The target is a bacterial D-aminoacyl-tRNA deacylase.

Target sequence: MRVVIQRVKHAQVSIGGQEHSHIDQGLLVLLGITHDDTPSDAEWLVQKILKMRIFDDEAGVMNRSVLDVNGAVMVVSQFTLMAATQKGNRPSYIRAARPEQAIPLYEYFIENLNQSLQTPAATGEFGADMQVSLLNDGPVTIIMDTHNKE

Starting binder sequence: RVNAKELIRLAKREVDERGYPAEATDDSAVYKGKKASFTMKVSGNVVDIIISGSKEAVDIQLAIAAGILKYLEKNN

Co-folded model of the target and the binder:
Amino acid sequence: MRVVIQRVKHAQVSIGGQEHSHIDQGLLVLLGITHDDTPSDAEWLVQKILKMRIFDDEAGVMNRSVLDVNGAVMVVSQFTLMAATQKGNRPSYIRAARPEQAIPLYEYFIENLNQSLQTPAATGEFGADMQVSLLNDGPVTIIMDTHNKE
Amino acid sequence: RVNAKELIRLAKREVDERGYPAEATDDSAVYKGKKASFTMKVSGNVVDIIISGSKEAVDIQLAIAAGILKYLEKNN
């Protein structure tokens, strides 16, 4: 299970020219699910996302988590995130989970986040014509993968 | 603080390599295609990013993130 995490001052998803979801200060999380992912992968990533100290304290040092600053989390699901695109000019879905497998794990990931978040995670899904707008802060960008944890 | 030209150069490299040839300035990059588009603008310590589309927008979002990560790795 892979996430791409971006620290944001704000983020918004719009569909059909209308706002679908919005957060202020927090994290924009791109979630990718593979066919061999488990609930334990989701639990591990959720704990890392919530606890990592990438927000500034009063001294300007990154000593605070998203929970410490009462920040929001927006999750954009990308069921094809793990697709290999480097096999000639043709995308490959060899590692990506099918929707019927990916959706329950996505829902479990969101449920786990919401156990600790004061405001439920905002959501968006690529698969509709959407616009994602974000103000990346820092910038601070982090990639985590449960199959390559180094 | 943020070296806008270098950040844009690295992000442009990543999106170009994925088949999304962006036009860049010292502090911005733009791609406009039939299935997806993006703009990014560096200002001080923030990067304003707008991405539109569906499947191809995923590739672009990942490429921009990879470029920003490579920038951060070089500018520790």
């Amino acid at each position: 299970m892979r996430v791409v995490i971006q620290r944001v001052k704000h983020a918004q998803v719009s569909i059909g020219g209308q706002e679908h979801s919005h957060i202020d200060q927090g994290l924009l999380v791109l979630l990718g699910i593979t066919h061999d992912d488990t609930p334990s992968d989701a639990e591990w990533l959720v704990q890392k996302i919530l606890k990592m100290r990438i927000f500034d304290d009063e001294a300007g040092v990154m000593n605070r988590s998203v929970l410490d600053v009462n920040g929001a989390v927006m999750v954009v699901s990308q069921f094809t995130l793990m697709a290999a695109t480097q096999k000639g000019n043709r995308p490959s879905y060899i590692r990506a989970a099918r929707p019927e497998q990916a959706i329950p794990l996505y829902e479990y990931f969101i449920e786990n986040l919401n156990q600790s978040l004061q405001t439920p995670a905002a959501t968006g899904e690529f698969g509709a014509d959407m616009q994602v707008s974000l103000l990346n802060d820092g910038p601070v960008t982090i990639i985590m993968d449960t199959h390559n944890k180094e | 603080r943020v070296n806008a030209k270098e950040l844009i150069r690295l992000a442009k490299r990543e999106v170009d390599e994925r088949g999304y040839p962006a036009e860049a300035t010292d502090d911005s990059a733009v791609y406009k295609g039939k299935k997806a588009s993006f703009t990014m603008k560096v200002s001080g310590n923030v990067v304003d990013i707008i991405i539109s589309g569906s499947k191809e927008a995923v590739d672009i979002q990942l490429a921009i993130a990879a470029g920003i990560l490579k920038y951060l790795e070089k500018n520790n």

All structures and effects are computed rather than measured, with each effect drawn from a comparison of predicted interfaces.

## Mutant 1: K55E

K55E is predicted to be harmless but no improvement, so the starting design remains the baseline. In binder helix 2, the lysine rests against target Y93, whereas the glutamate only grazes target F79. Tolerance of a charge reversal suggests that the lysine contributes little.

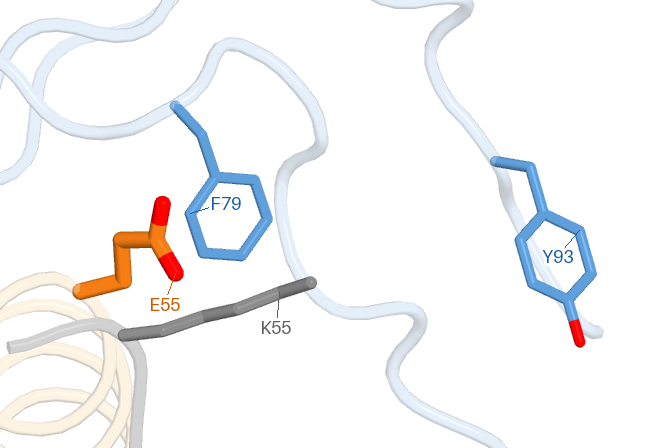
K55E with target F79 and Y93, showing the old side chain in gray, the new one in orange and target residues in blue. Here and below, any dashes link polar atoms that lie close in one sampled model; only those that persist from model to model count as bonds in the text.

## Mutant 2: L72Q

L72Q outperforms the baseline in silico and is carried forward. The leucine, in helix 2, lies against target P139. Glutamine instead contacts target V140 and T141 and hydrogen-bonds to the T141 backbone. The gain plausibly comes from this bond, which a leucine side chain cannot form.

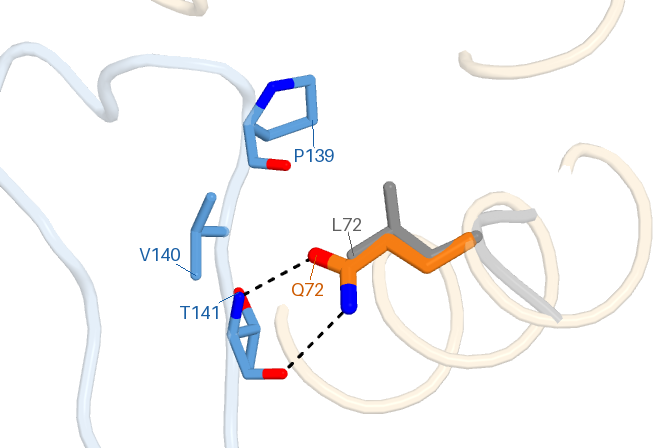
L72Q beside target P139, V140 and T141.

## Mutant 3: L7F

L7F is expected to hurt badly and is discarded. Both side chains reach from helix 1 to target P139, but in the mutant, binder Q72 loses its packing against target V140 and T141. The larger ring may crowd this end of the interface.

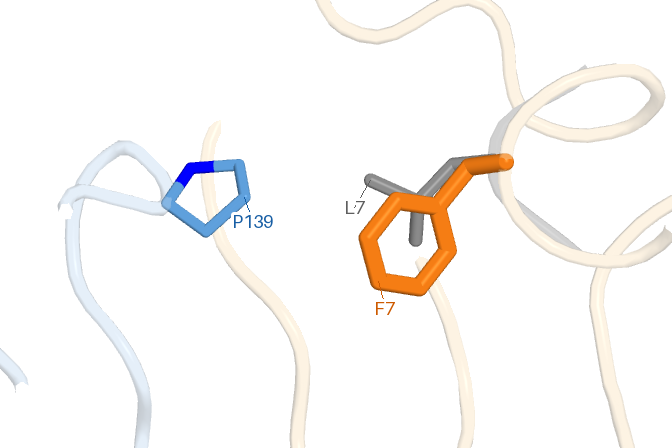
L7F next to target P139.

## Mutant 4: I51Q

I51Q is computed to be strongly unfavorable, so isoleucine stays. This strand 3 position keeps its backbone hydrogen bond to target V132, and packing even appears between Q51 and that valine and between binder S52 and target Q131. These contacts do not explain the loss, though burying a polar amide in nonpolar surroundings might.

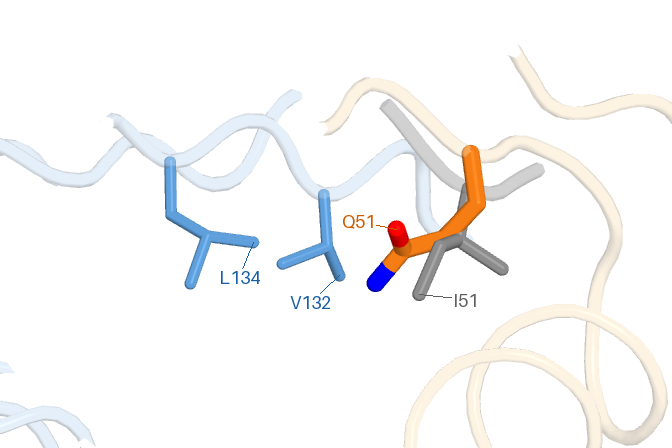
I51Q with target V132 and L134.

## Mutant 5: V46L

V46L is predicted to be helpful and joins L72Q in the baseline. In strand 3, valine contacts target K9 and L135. Leucine keeps both and also reaches target D137, so its extra length probably covers more of the surface.

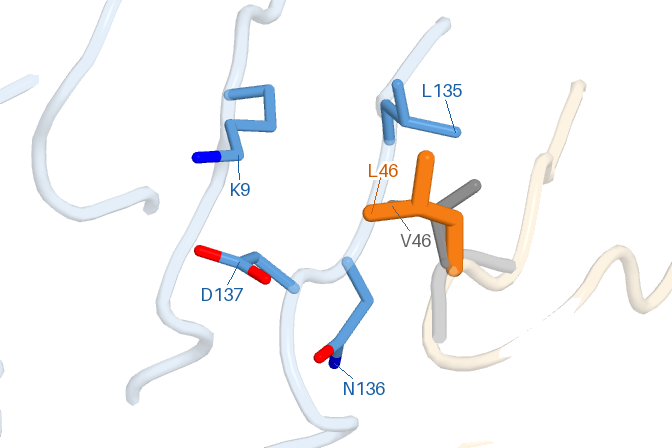
V46L among target K9, L135, N136 and D137.

## Mutant 6: S52L

S52L makes no appreciable difference in silico and is not kept. The strand 3 serine only brushes target M130 and Q131, while leucine settles against Q131. Added nonpolar contact with this polar residue seems to be worth little.

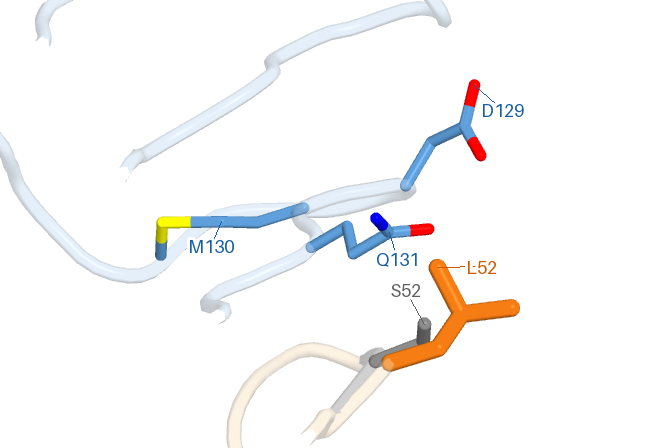
S52L near target D129, M130 and Q131.

## Mutant 7: V2L

V2L underperforms the baseline in silico and is dropped. Valine, in a loop at the binder's N terminus, lightly touches target G138 and P139. Leucine makes fuller contact with P139, which leaves the decline unexplained.

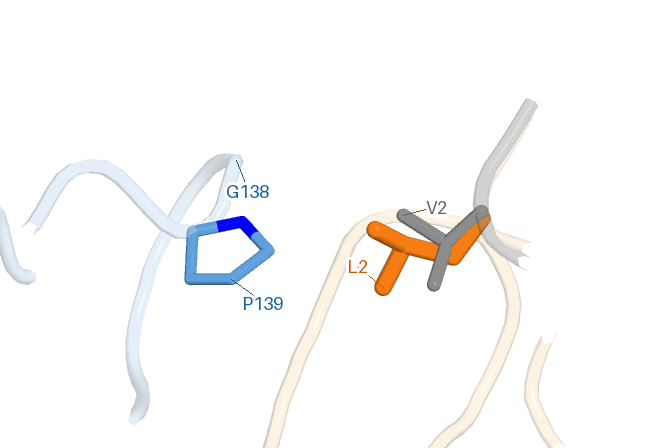
V2L beside target G138 and P139.

## Mutant 8: Q61L

Q61L is computed to be neutral, leaving the baseline unchanged. Glutamine and leucine both reach from helix 2 to target L30. Leucine is the closer chemical match, but it gains no new partner in this background.

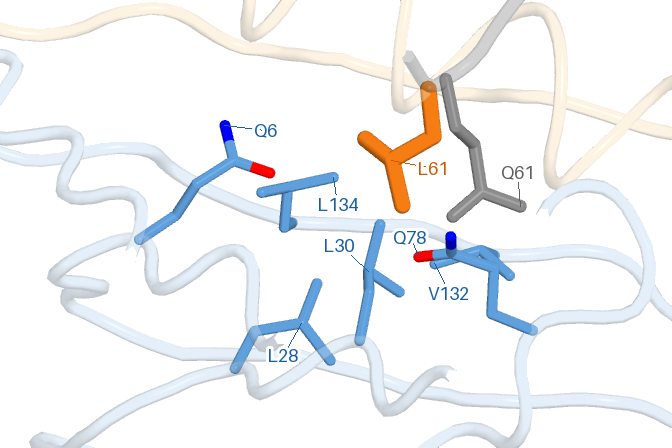
Q61L with target Q6, L28, L30, Q78, V132 and L134.

## Mutant 9: V2H

V2H is predicted to be harmful and is set aside. Histidine trades valine's glancing contacts with target G138 and P139 for a hydrogen bond to the G138 backbone. Since leucine also fares poorly despite added contact, this loop position may prefer a small or β-branched side chain.

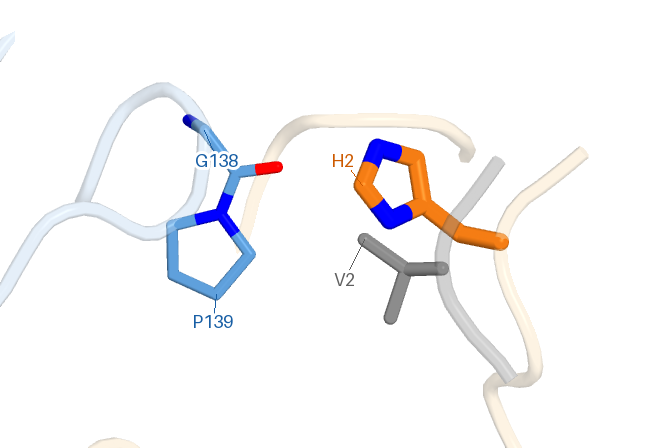
V2H next to target G138 and P139.

## Mutant 10: L62D+I68A

L62D+I68A is expected to hurt severely, and neither helix 2 substitution is retained. Aspartate replaces a faint contact at target V4 with a salt bridge to target R2. Alanine gives up isoleucine's packing against target P139 and only skims target T141, while binder D48 loses contact with target L135. Charge in a nonpolar region, lost packing or both could be responsible.

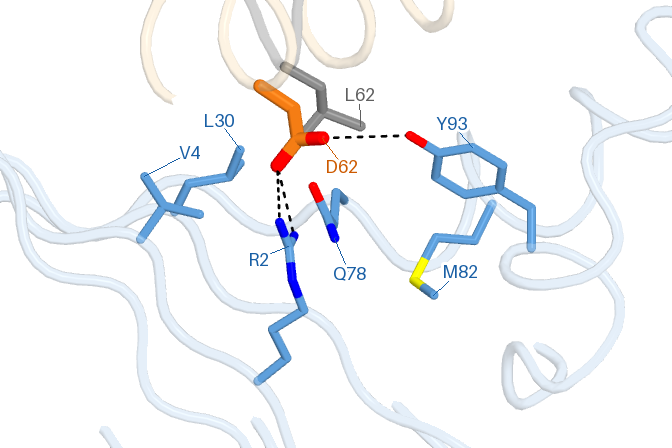
L62D with target R2, V4, L30, Q78, M82 and Y93.

## Mutant 11: I51V+Q61L

I51V+Q61L is computed to be favorable, and both substitutions enter the baseline. Valine preserves the strand 3 backbone hydrogen bond to target V132. Binder L61 now touches target V132 as well as L30, and binder V58 gains contact with target L81. Because Q61L alone is neutral, the smaller valine may be making room for the leucine. However, I51V is not tested alone and could account for the gain itself.

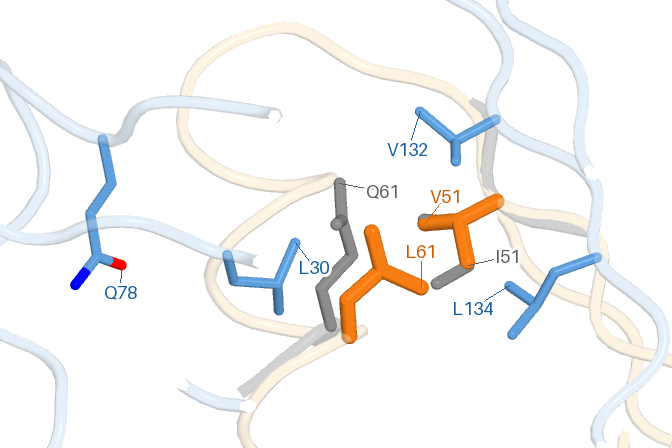
I51V+Q61L among target L30, Q78, V132 and L134.

## Mutant 12: V2L+N45I

The V2L+N45I mutant underperforms in silico and is not adopted. Binder L2 again meets target P139. At loop position 45, isoleucine keeps the backbone hydrogen bond to target G138 but lacks asparagine's packing there. Binder V58 and I68 also lose their contacts with target L81 and T141, respectively. V2L is unfavorable by itself, so the role of N45I is unresolved.

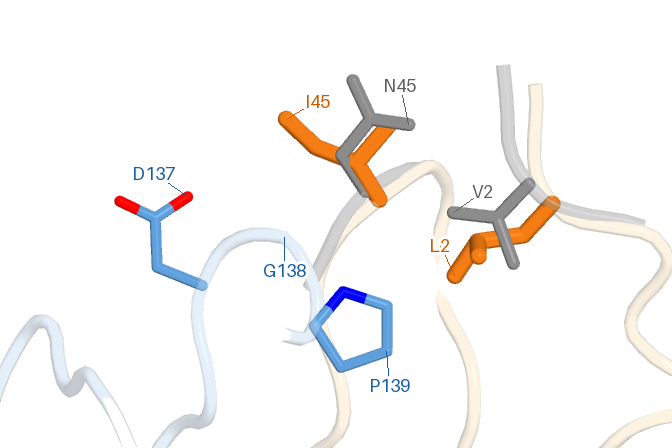
V2L+N45I near target D137, G138 and P139.

## Mutant 13: K55I+D59F

K55I+D59F is expected neither to help nor to hurt, and the baseline stands. In helix 2, position 55 loses its marginal contacts with target T80 and L81, while phenylalanine at 59 lies against the L81 that aspartate only grazes. The effects may be small or may cancel.

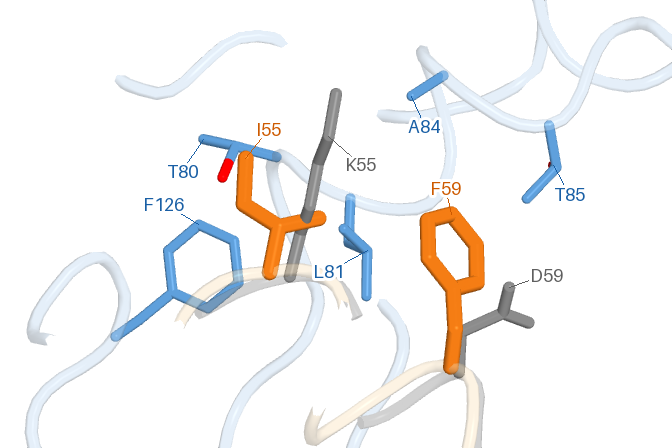
K55I+D59F with target T80, L81, A84, T85 and F126.

## Mutant 14: K55R+K74E

K55R+K74E performs about as well as the baseline in silico and is not carried forward. Arginine, like lysine, only brushes target T80, and position 74, also in helix 2, has no persistent target contact with either charge. Binder V51 gains packing against target V132, while binder V58 loses target L81. Both substituted positions appear peripheral.

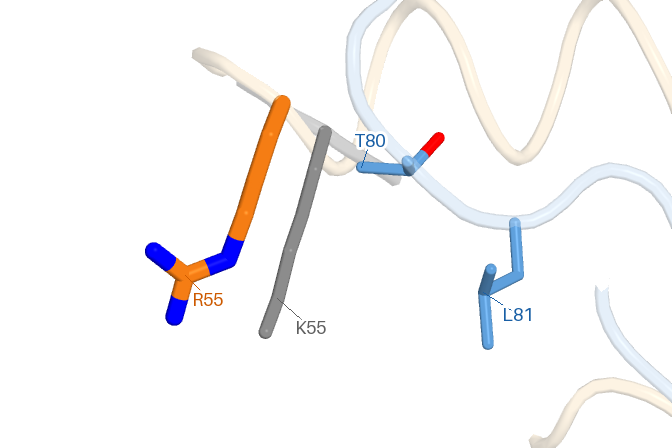
K55R beside target T80 and L81.

## Mutant 15: N45Q

N45Q is predicted to be harmless but without benefit, so asparagine remains. Either amide residue rests against target G138 and bonds to it through the backbone, consistent with a conservative exchange. A new contact between binder L69 and target I142 brings no evident gain.

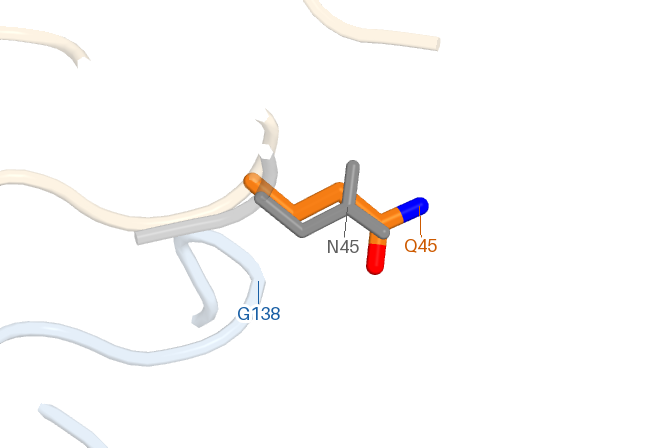
N45Q next to target G138.

## Mutant 16: L69W

The computed effect of L69W is negligible, and leucine is retained. From helix 2, leucine contacts target I143, and tryptophan extends this to target T141. The site apparently accommodates a large ring without rewarding it.

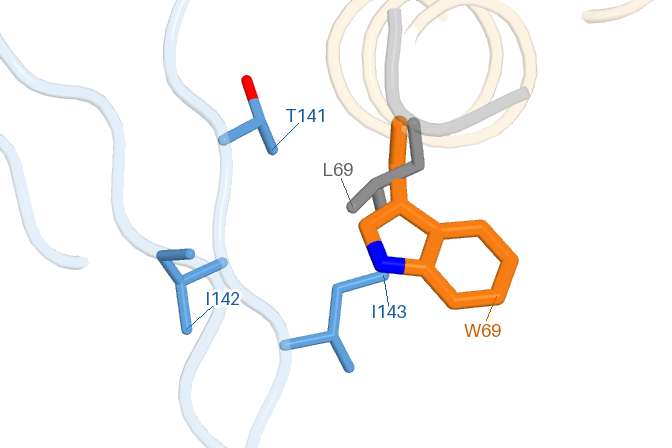
L69W along target T141, I142 and I143.

## Mutant 17: A65S

A65S is predicted to be neutral and is left out. The helix 2 alanine sits at the edge of contact with target V4 and T141, whereas serine hydrogen-bonds to target Q6. Binder V51 and L69 gain packing against target V132 and I142, respectively, and binder L46 loses target K9. The new bond may only repay the cost of removing water from the hydroxyl.

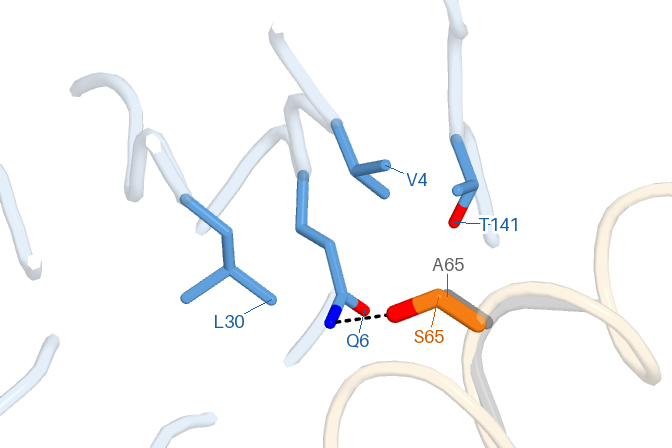
A65S with target V4, Q6, L30 and T141.

## Best design and target preferences

The best design carries V46L+I51V+Q61L+L72Q. It far outperforms the starting binder in silico, and its interface is predicted with confidence.

Final binder sequence: RVNAKELIRLAKREVDERGYPAEATDDSAVYKGKKASFTMKVSGNLVDIIVSGSKEAVDILLAIAAGILKYQEKNN

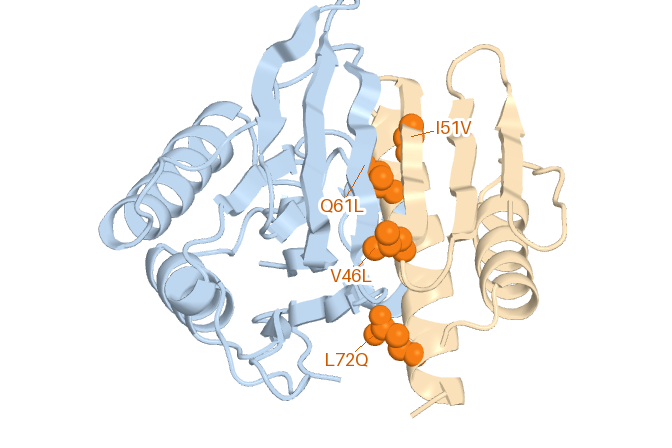
The final complex, with the target in pale blue, the binder in pale orange and side chains that differ from the start as orange spheres.

The predictions favor a binder that pairs a strand with the target's strand edge. Binder N45, V47, I49, V51 and G53 form backbone hydrogen bonds to target G138, N136, L134, V132 and M130, respectively. Side chains still matter along this strand: leucine is preferred to valine at 46, and position 51 favors a compact nonpolar residue.

Alongside the strand, helix 2 supplies a nonpolar face. Binder V58, L61 and L62 cover the target patch around V4, L30, L81 and V132, with leucine at 61 showing a benefit only in the mutant that also has valine at 51. Binder I68 and L69 cover target P139, T141 and I143, and position 72 favors a glutamine that can bond to the target T141 backbone.

Substitutions tried at binder positions 52, 55, 59, 65, 69 and 74 change little, even where they add contacts. The predictions argue against glutamine at 51, phenylalanine at 7, larger residues at 2, and aspartate at 62 combined with alanine at 68.